# Reshaping a minibinder against a bleomycin resistance protein

The target is a bleomycin resistance protein from Microbacteriaceae, and the sequence used here may represent just one domain of it.

Target sequence: MTTPWRGSSAAILPVADLQRAVDFYRGIGFEAEIAAVGGYAFVEAGGIRFHLSETVGFDPFVHAAMVYLYVDDVDAVHAAIDLEDAASLIYAELVARRSRGESLARIRPVQDESWGMREFSFADPDNNLIRVGTPLAVS

The binder is a helical minibinder of 88 residues.

Starting sequence: SYVEDLEEVLEYLEETLEEVEAGNVDLAEVSEEIVEALEPVVEQNPEIKEVQDFLIEIIENGEEISQEELIVIIFVLKLYTKKALAAQ

Here is the predicted structure of the unmutated complex.
């Protein structure tokens, strides 16, 4: 018996301000296109695809999501993106919202994790957690 | 000079980032050290002063700062320091 479930998937990340989110992801190396109807955007790079949805009444402590991006070479991705330029947007949200939670300002260094991935992560300006990883070599 | 002070701050921030990323540091002590290291440049640099003030507020309120938050703060301080050097 064969399965008809063949294809791919894309996360949909909720955001408070679509243009801000698009600018953020473009700044870290993604291409992004706002849908003609507005309120929605398509983000992609190198076969990785996800979407951004402008959410009415957005609350980063309720609505924020997490996505895991499998990449071929996490060290190369980390070296290529300019998290320093992106940090000013993340810092502005940290200052504005710190009293509600420390999760709004996250950049974790690249390291090997016990669950078999070499990984780094960051929170975007809407507190969506972007985890990026490459499988560790077979032991 | 202001330029020399900025260069020393940038070098300090780069070294401190490595220590924070390695994870075997007292984050509260590093936060206080950062505040002190910025002092030579803050009167001439409002963007750096704002970050110093934010960090001072965290320290004075007795709040904890996470590794992930401190990395963001160090990154933005490096950005502002590099901007100031480029403007000279």
């Amino acid at each position: 018996m064969t399965t008809p479930w063949r294809g791919s998937s894309a996360a949909i990340l909720p955001v408070a301000d679509l243009q801000r989110a698009v600018d953020f992801y473009r700044g870290i190396g993604f291409e992004a296109e706002i849908a003609a109807v507005g309120g929605y955007a398509f983000v992609e790079a190198g076969g990785i695809r996800f979407h951004l949805s402008e959410t009415v009444g957005f609350d980063p402590f309720v609505h924020a999501a997490m996505v895991y991006l499998y990449v071929d070479d996490v060290d190369a991705v980390h070296a290529a993106i300019d998290l320093e330029d992106a940090a000013s947007l993340i810092y502005a949200e940290l200052v504005a919202r710190r009293s509600r939670g420390e999760s709004l300002a996250r950049i974790r260094p690249v390291q090997d994790e016990s669950w078999g991935m070499r990984e780094f992560s960051f929170a975007d300006p809407d507190n969506n957690l972007i985890r990026v990883g490459t499988p560790l070599a077979v032991s | 000079s202001y330029v020399e002070d900025l260069e020393e701050v940038l070098e300090y921030l780069e070294e401190t980032l490595e220590e924070v990323e390695a994870g075997n540091v007292d984050l509260a002590e590093v936060s206080e050290e950062i505040v002190e290291a910025l002092e030579p440049v803050v009167e001439q640099n409002p963007e750096i002063k704002e970050v110093q003030d934010f960090l001072i507020e965290i320290i004075e309120n007795g709040e904890e700062i996470s590794q992930e938050e401190l990395i963001v703060i160090i990154f933005v301080l490096k950005l502002y320091t590099k901007k100031a050097l480029a403007a000279q």

The site spans a helical stretch of the target, from E84 to R98, and a neighboring strand and loop, from A105 to P109. It offers acidic residues (E84 and D85), basic ones (R98 and R108) and largely nonpolar surfaces (Y91, L94 and I107). The starting binder meets it mainly with helix 4, supported by helix 3 and the loop between them.

All structures and binding outcomes described here are computational predictions, and none comes from an assay. Each trial alters the template, meaning the best design so far, and is compared with it.

## Trial 1: K82N

The substitution K82N, in binder helix 4, is predicted to bind worse. In the template, K82 forms a salt bridge with target E84. Asparagine is shorter and neutral, and the variant cannot be placed on the target with confidence. Loss of the charge pair is the likely cause, and K82 stays.

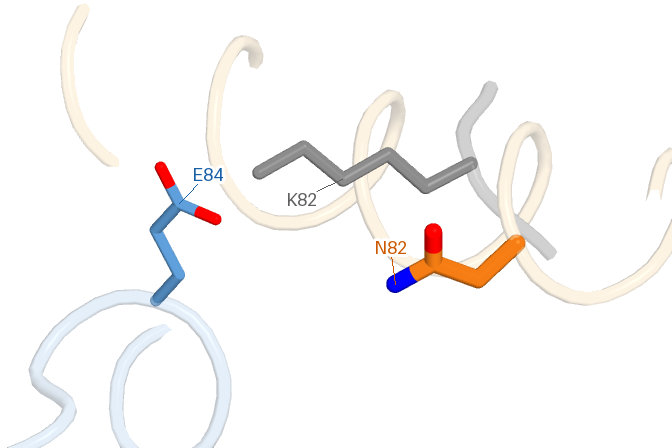
K82N overlaid on the template pose near target E84, with the old side chain gray, the new one orange and the target's residues blue. These views use one predicted model apiece and draw its polar contacts as dashes; some don't hold up in repeat predictions, and the text doesn't count them.

## Trial 2: S66T

With S66T, in the binder loop leading into helix 4, the predicted effect is negative. S66 has no steady contact with the target, yet adding a methyl group leaves the binding pose uncertain. The contacts do not explain this result, and serine is kept.

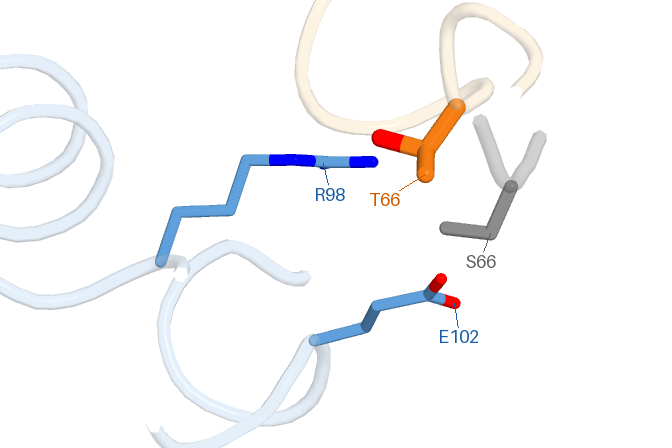
S66T overlaid on the template pose, with target R98 and E102.

## Trial 3: E68L

E68L, early in binder helix 4, weakens the modelled interaction. E68 lies along target R106, I107 and R108 and forms a salt bridge with R108. Leucine offers nonpolar bulk but no charge, and no reliable pose emerges. This arginine-rich strand appears to favor an acidic partner, and the template keeps E68.

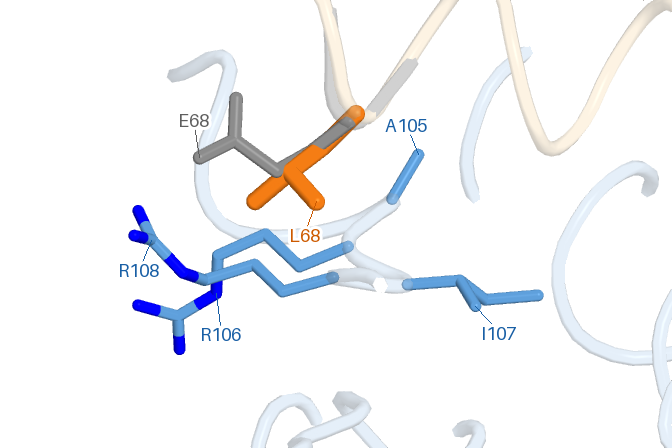
E68L overlaid on the template pose, beside target A105, R106, I107 and R108.

## Trial 4: K78M

The variant carrying K78M in helix 4 is predicted to bind worse. Binder K78 both rests against target E84 and pairs with its charge. Methionine keeps a long, flexible chain, but the variant has no dependable pose, which suggests that shape alone cannot replace the positive charge. The starting design remains the template.

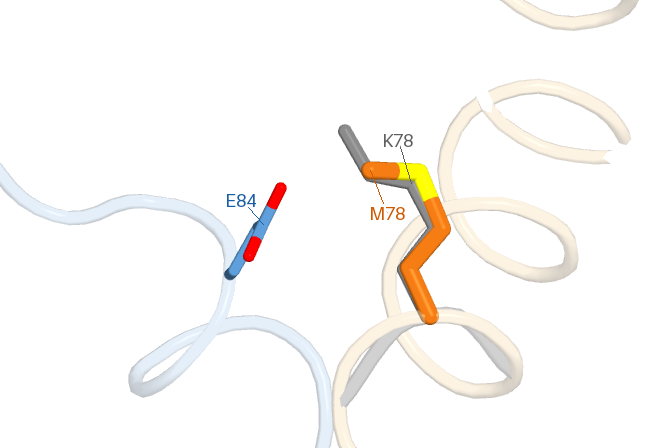
K78M overlaid on the template pose, next to target E84.

## Trial 5: F75Y

F75Y, in the middle of binder helix 4, makes the modelled interaction much stronger. Phenylalanine touches target E84 and I107, while tyrosine keeps both and also reaches L83. Nearby, binder L79 gains contact with target E84.

Tyrosine preserves the aromatic ring and adds a hydroxyl, which may suit a patch that mixes nonpolar and polar groups. No hydrogen bond to it is seen, so broader packing is the more plausible explanation. Y75 is carried forward.

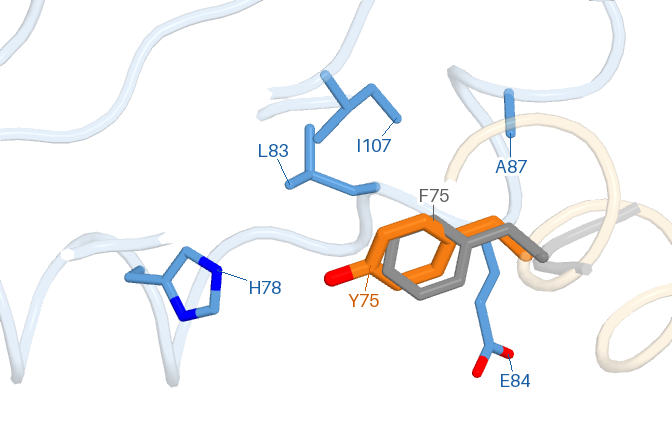
F75Y among target H78, L83, E84, A87 and I107.

## Trial 6: L79K

One turn further along the binder helix, L79K has a positive predicted effect. Leucine touches only target E84. Lysine retains that contact, forms a salt bridge with D85, and both touches and hydrogen bonds to S88. Binder V72 also picks up target A87. An amine probably suits this acidic, polar surface better than a hydrocarbon does, and K79 joins the template.

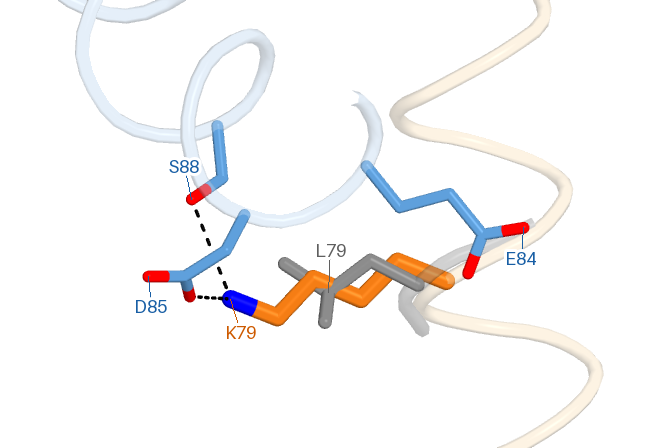
L79K with target E84, D85 and S88.

## Trial 7: I71T

With I71T in helix 4, the binder is predicted to bind far worse. I71 sits against target I107 and P109, both nonpolar. Threonine is also branched but is smaller and carries a hydroxyl, and the variant's placement becomes uncertain. It likely covers this hydrophobic patch poorly, and I71 is retained.

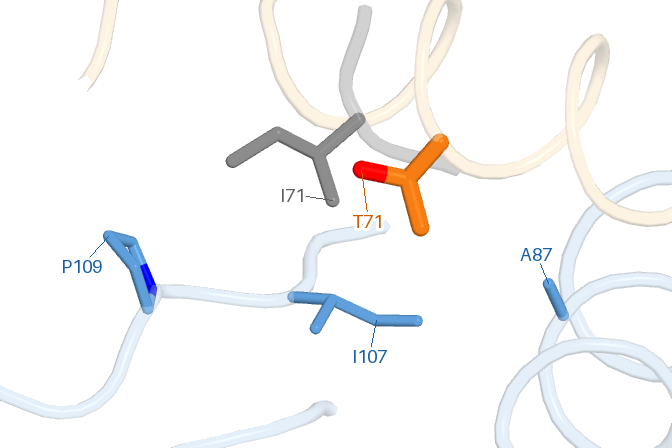
I71T overlaid on the template pose, near target A87, I107 and P109.

## Trial 8: E64W+E69V+V76W

Together, E64W+E69V+V76W greatly weaken the modelled interaction. In the template, loop residue E64 makes a backbone hydrogen bond to target R98. In binder helix 4, E69 touches target L94, pairs with R98 and hydrogen bonds to S103, while V76 nestles against target A87 and Y91.

The variant yields no trustworthy pose. Valine cannot reproduce the polar bonds of E69, and tryptophan may be too large for position 76, but no single substitution can be blamed. All three are dropped.

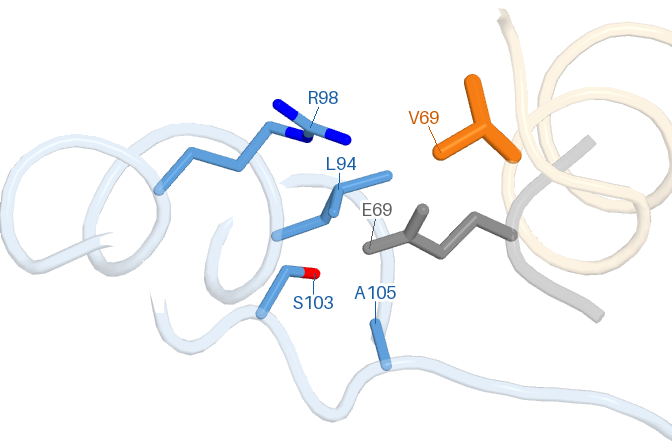
E69V overlaid on the template pose, with target L94, R98, S103 and A105.

## Trial 9: Y75I

The predicted effect of Y75I in binder helix 4 is strongly negative. In the current template, Y75 spans target L83, E84, A87 and I107, whereas isoleucine reaches only E84 and A87. Binder K78 also loses its packing and salt bridge with target E84, and binder V72 trades target A87 for A105. The shorter side chain seems unable to bridge the target's helix and strand, and Y75 stays.

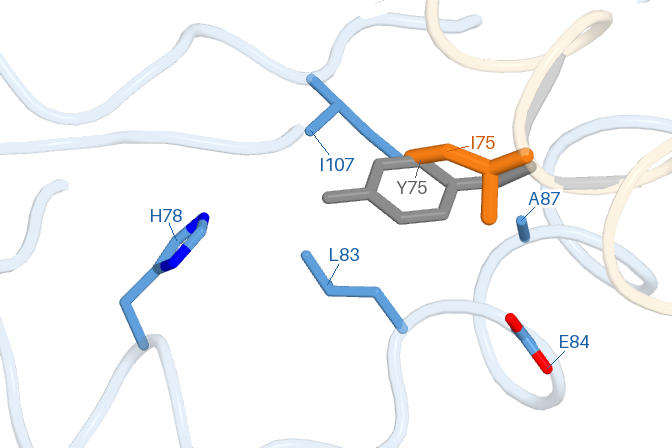
Y75I among target H78, L83, E84, A87 and I107.

## Trial 10: E68Y

A binder with E68Y in helix 4 is predicted to bind much worse. Besides its packing along the strand and its salt bridge to target R108, E68 now shares a backbone-to-backbone hydrogen bond with target I107. Tyrosine gives no reliable pose. Since aliphatic and aromatic replacements both fare poorly, the missing negative charge is a likely common cause. E68 remains.

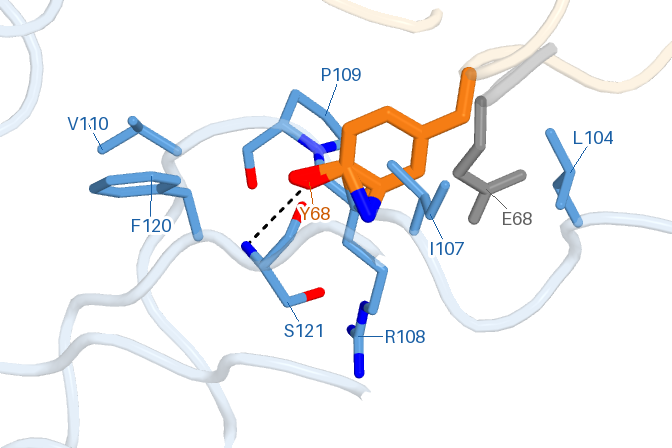
E68Y with target residues including I107, R108 and P109.

## Trial 11: F54L+I56V+Y80R

The combination F54L+I56V+Y80R strengthens the modelled interaction. In binder helix 3, F54 touches target Y91, L94, V95 and R98, while the smaller leucine touches only Y91. Position 56 has no steady target contact before or after. In helix 4, Y80 has none either, and arginine only grazes target Y91.

Elsewhere, binder V72 gains target A105, binder E69 loses target L94, and binder K79 loses its packing and hydrogen bond with target S88. These mostly reduced contacts do not explain the gain, and no substitution can be credited alone. All three enter the template.

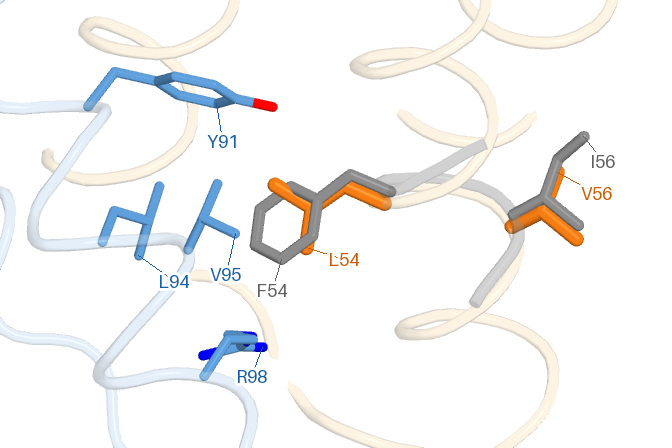
F54L and I56V, with target Y91, L94, V95 and R98.

## Trial 12: E21K

E21K, in binder helix 1, has a large negative predicted effect. E21 leans on target P109, and with lysine the binder has no well-defined placement. The charge reversal may be unfavorable near target R108 or may disturb the binder itself, but E21 has no salt bridge to the target, so the reason is uncertain. Glutamate is kept.

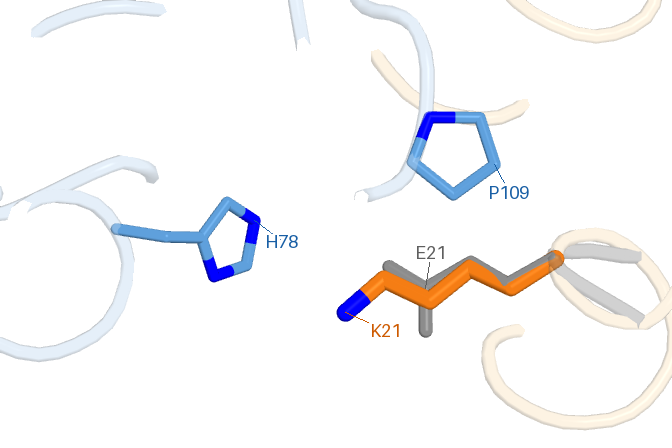
E21K overlaid on the template pose, near target H78 and P109.

## Trial 13: R80M

With R80M in binder helix 4, the modelled interaction gets much weaker. R80 only brushes target Y91, yet methionine leaves the pose unresolved. So light a contact does not account for so large a loss, though the charge could matter indirectly. R80 stays in the template.

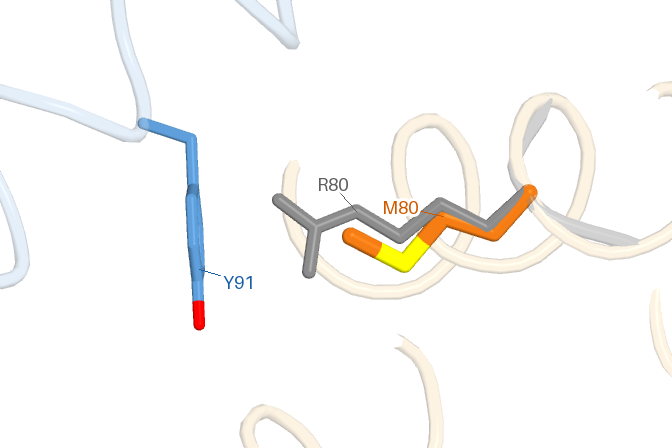
R80M overlaid on the template pose, beside target Y91.

## Trial 14: V76D

The helix 4 variant V76D is predicted to bind far worse. Binder V76 fits against target A87 and Y91. Aspartate keeps only Y91, and binder Y75 loses A87 as well. A carboxylate is costly to remove from water, which probably makes it a poor match for this nonpolar spot. V76 is retained.

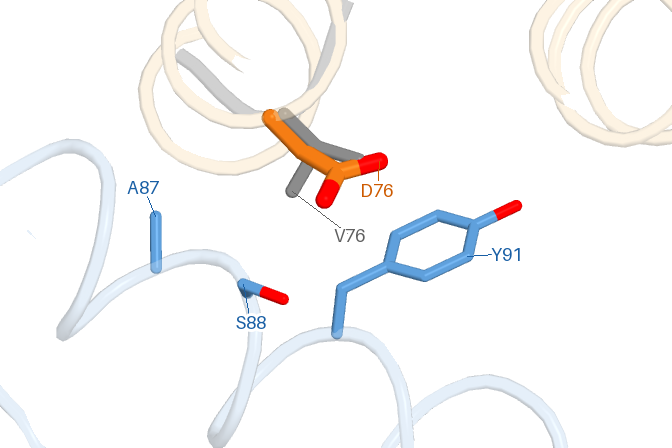
V76D with target A87, S88 and Y91.

## Trial 15: Y75L

For Y75L in binder helix 4, the predicted effect is negative. Leucine preserves the contacts with target L83, E84 and A87 but misses I107. The setback is smaller than with isoleucine, which also loses L83, although the templates differ. Both aromatic residues reach I107 and neither aliphatic one does, suggesting that the ring supplies the necessary span. The template keeps Y75.

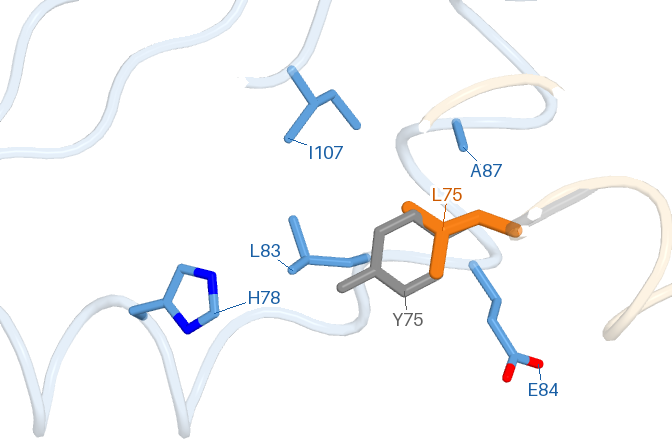
Y75L among target H78, L83, E84, A87 and I107.

## Trial 16: V51L

V51L, in binder helix 3, sharply weakens the modelled interaction. V51 makes only marginal contact with target Y91, and the leucine variant cannot be positioned reliably. Extra bulk might disturb the packing of the binder's helices, but the target contacts offer no clear explanation. V51 stays.

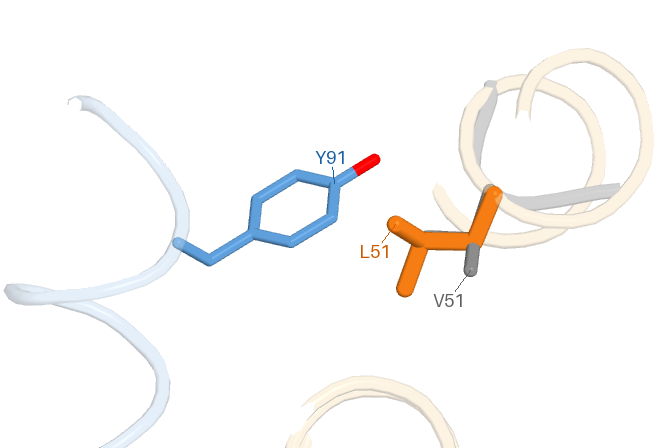
V51L overlaid on the template pose, near target Y91.

## The final design

The best design is the template from trial 11. It carries F54L+I56V+F75Y+L79K+Y80R and is predicted to bind far better than the start, with a confidently modelled interface.

Final sequence: SYVEDLEEVLEYLEETLEEVEAGNVDLAEVSEEIVEALEPVVEQNPEIKEVQDLLVEIIENGEEISQEELIVIIYVLKKRTKKALAAQ

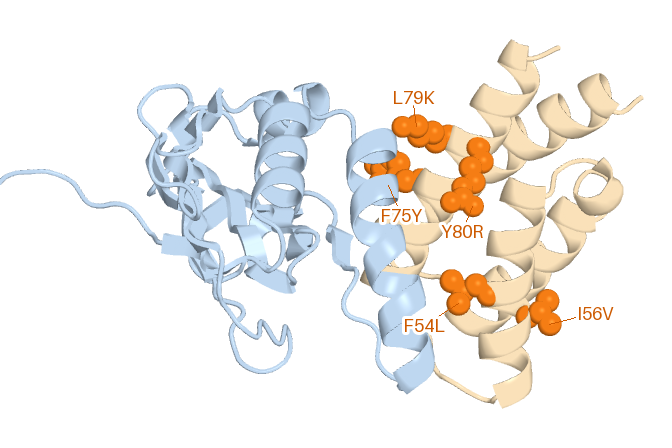
The final complex, with the target pale blue, the binder pale orange and the side chains that differ from the start as orange spheres.

## What this target wants from a binder

The predictions favor a helix 4 with a hydrophobic center and oppositely charged ends. In the center, binder I71 and V72 cover the region around target I107, and the compact V76 meets target A87 and Y91. Tyrosine is the best residue tried at binder position 75, where it reaches from target L83 across to I107.

At one end, acidic binder residues face the target's arginines: E68 pairs with R108, while E69 and the loop residue E63 pair with R98. At the other, binder lysines face the acidic patch, K78 and K82 pairing with target E84, and K79 with target D85.

The predictions disfavor neutralizing binder positions 68, 78 or 82, putting a small polar residue at 71 or an acid at 76, and replacing the ring at 75 with an aliphatic chain. Around this core, they favor L54, V56 and R80 as a set, along with the original E21, V51 and S66. A residue with little or no target contact is not necessarily free to change.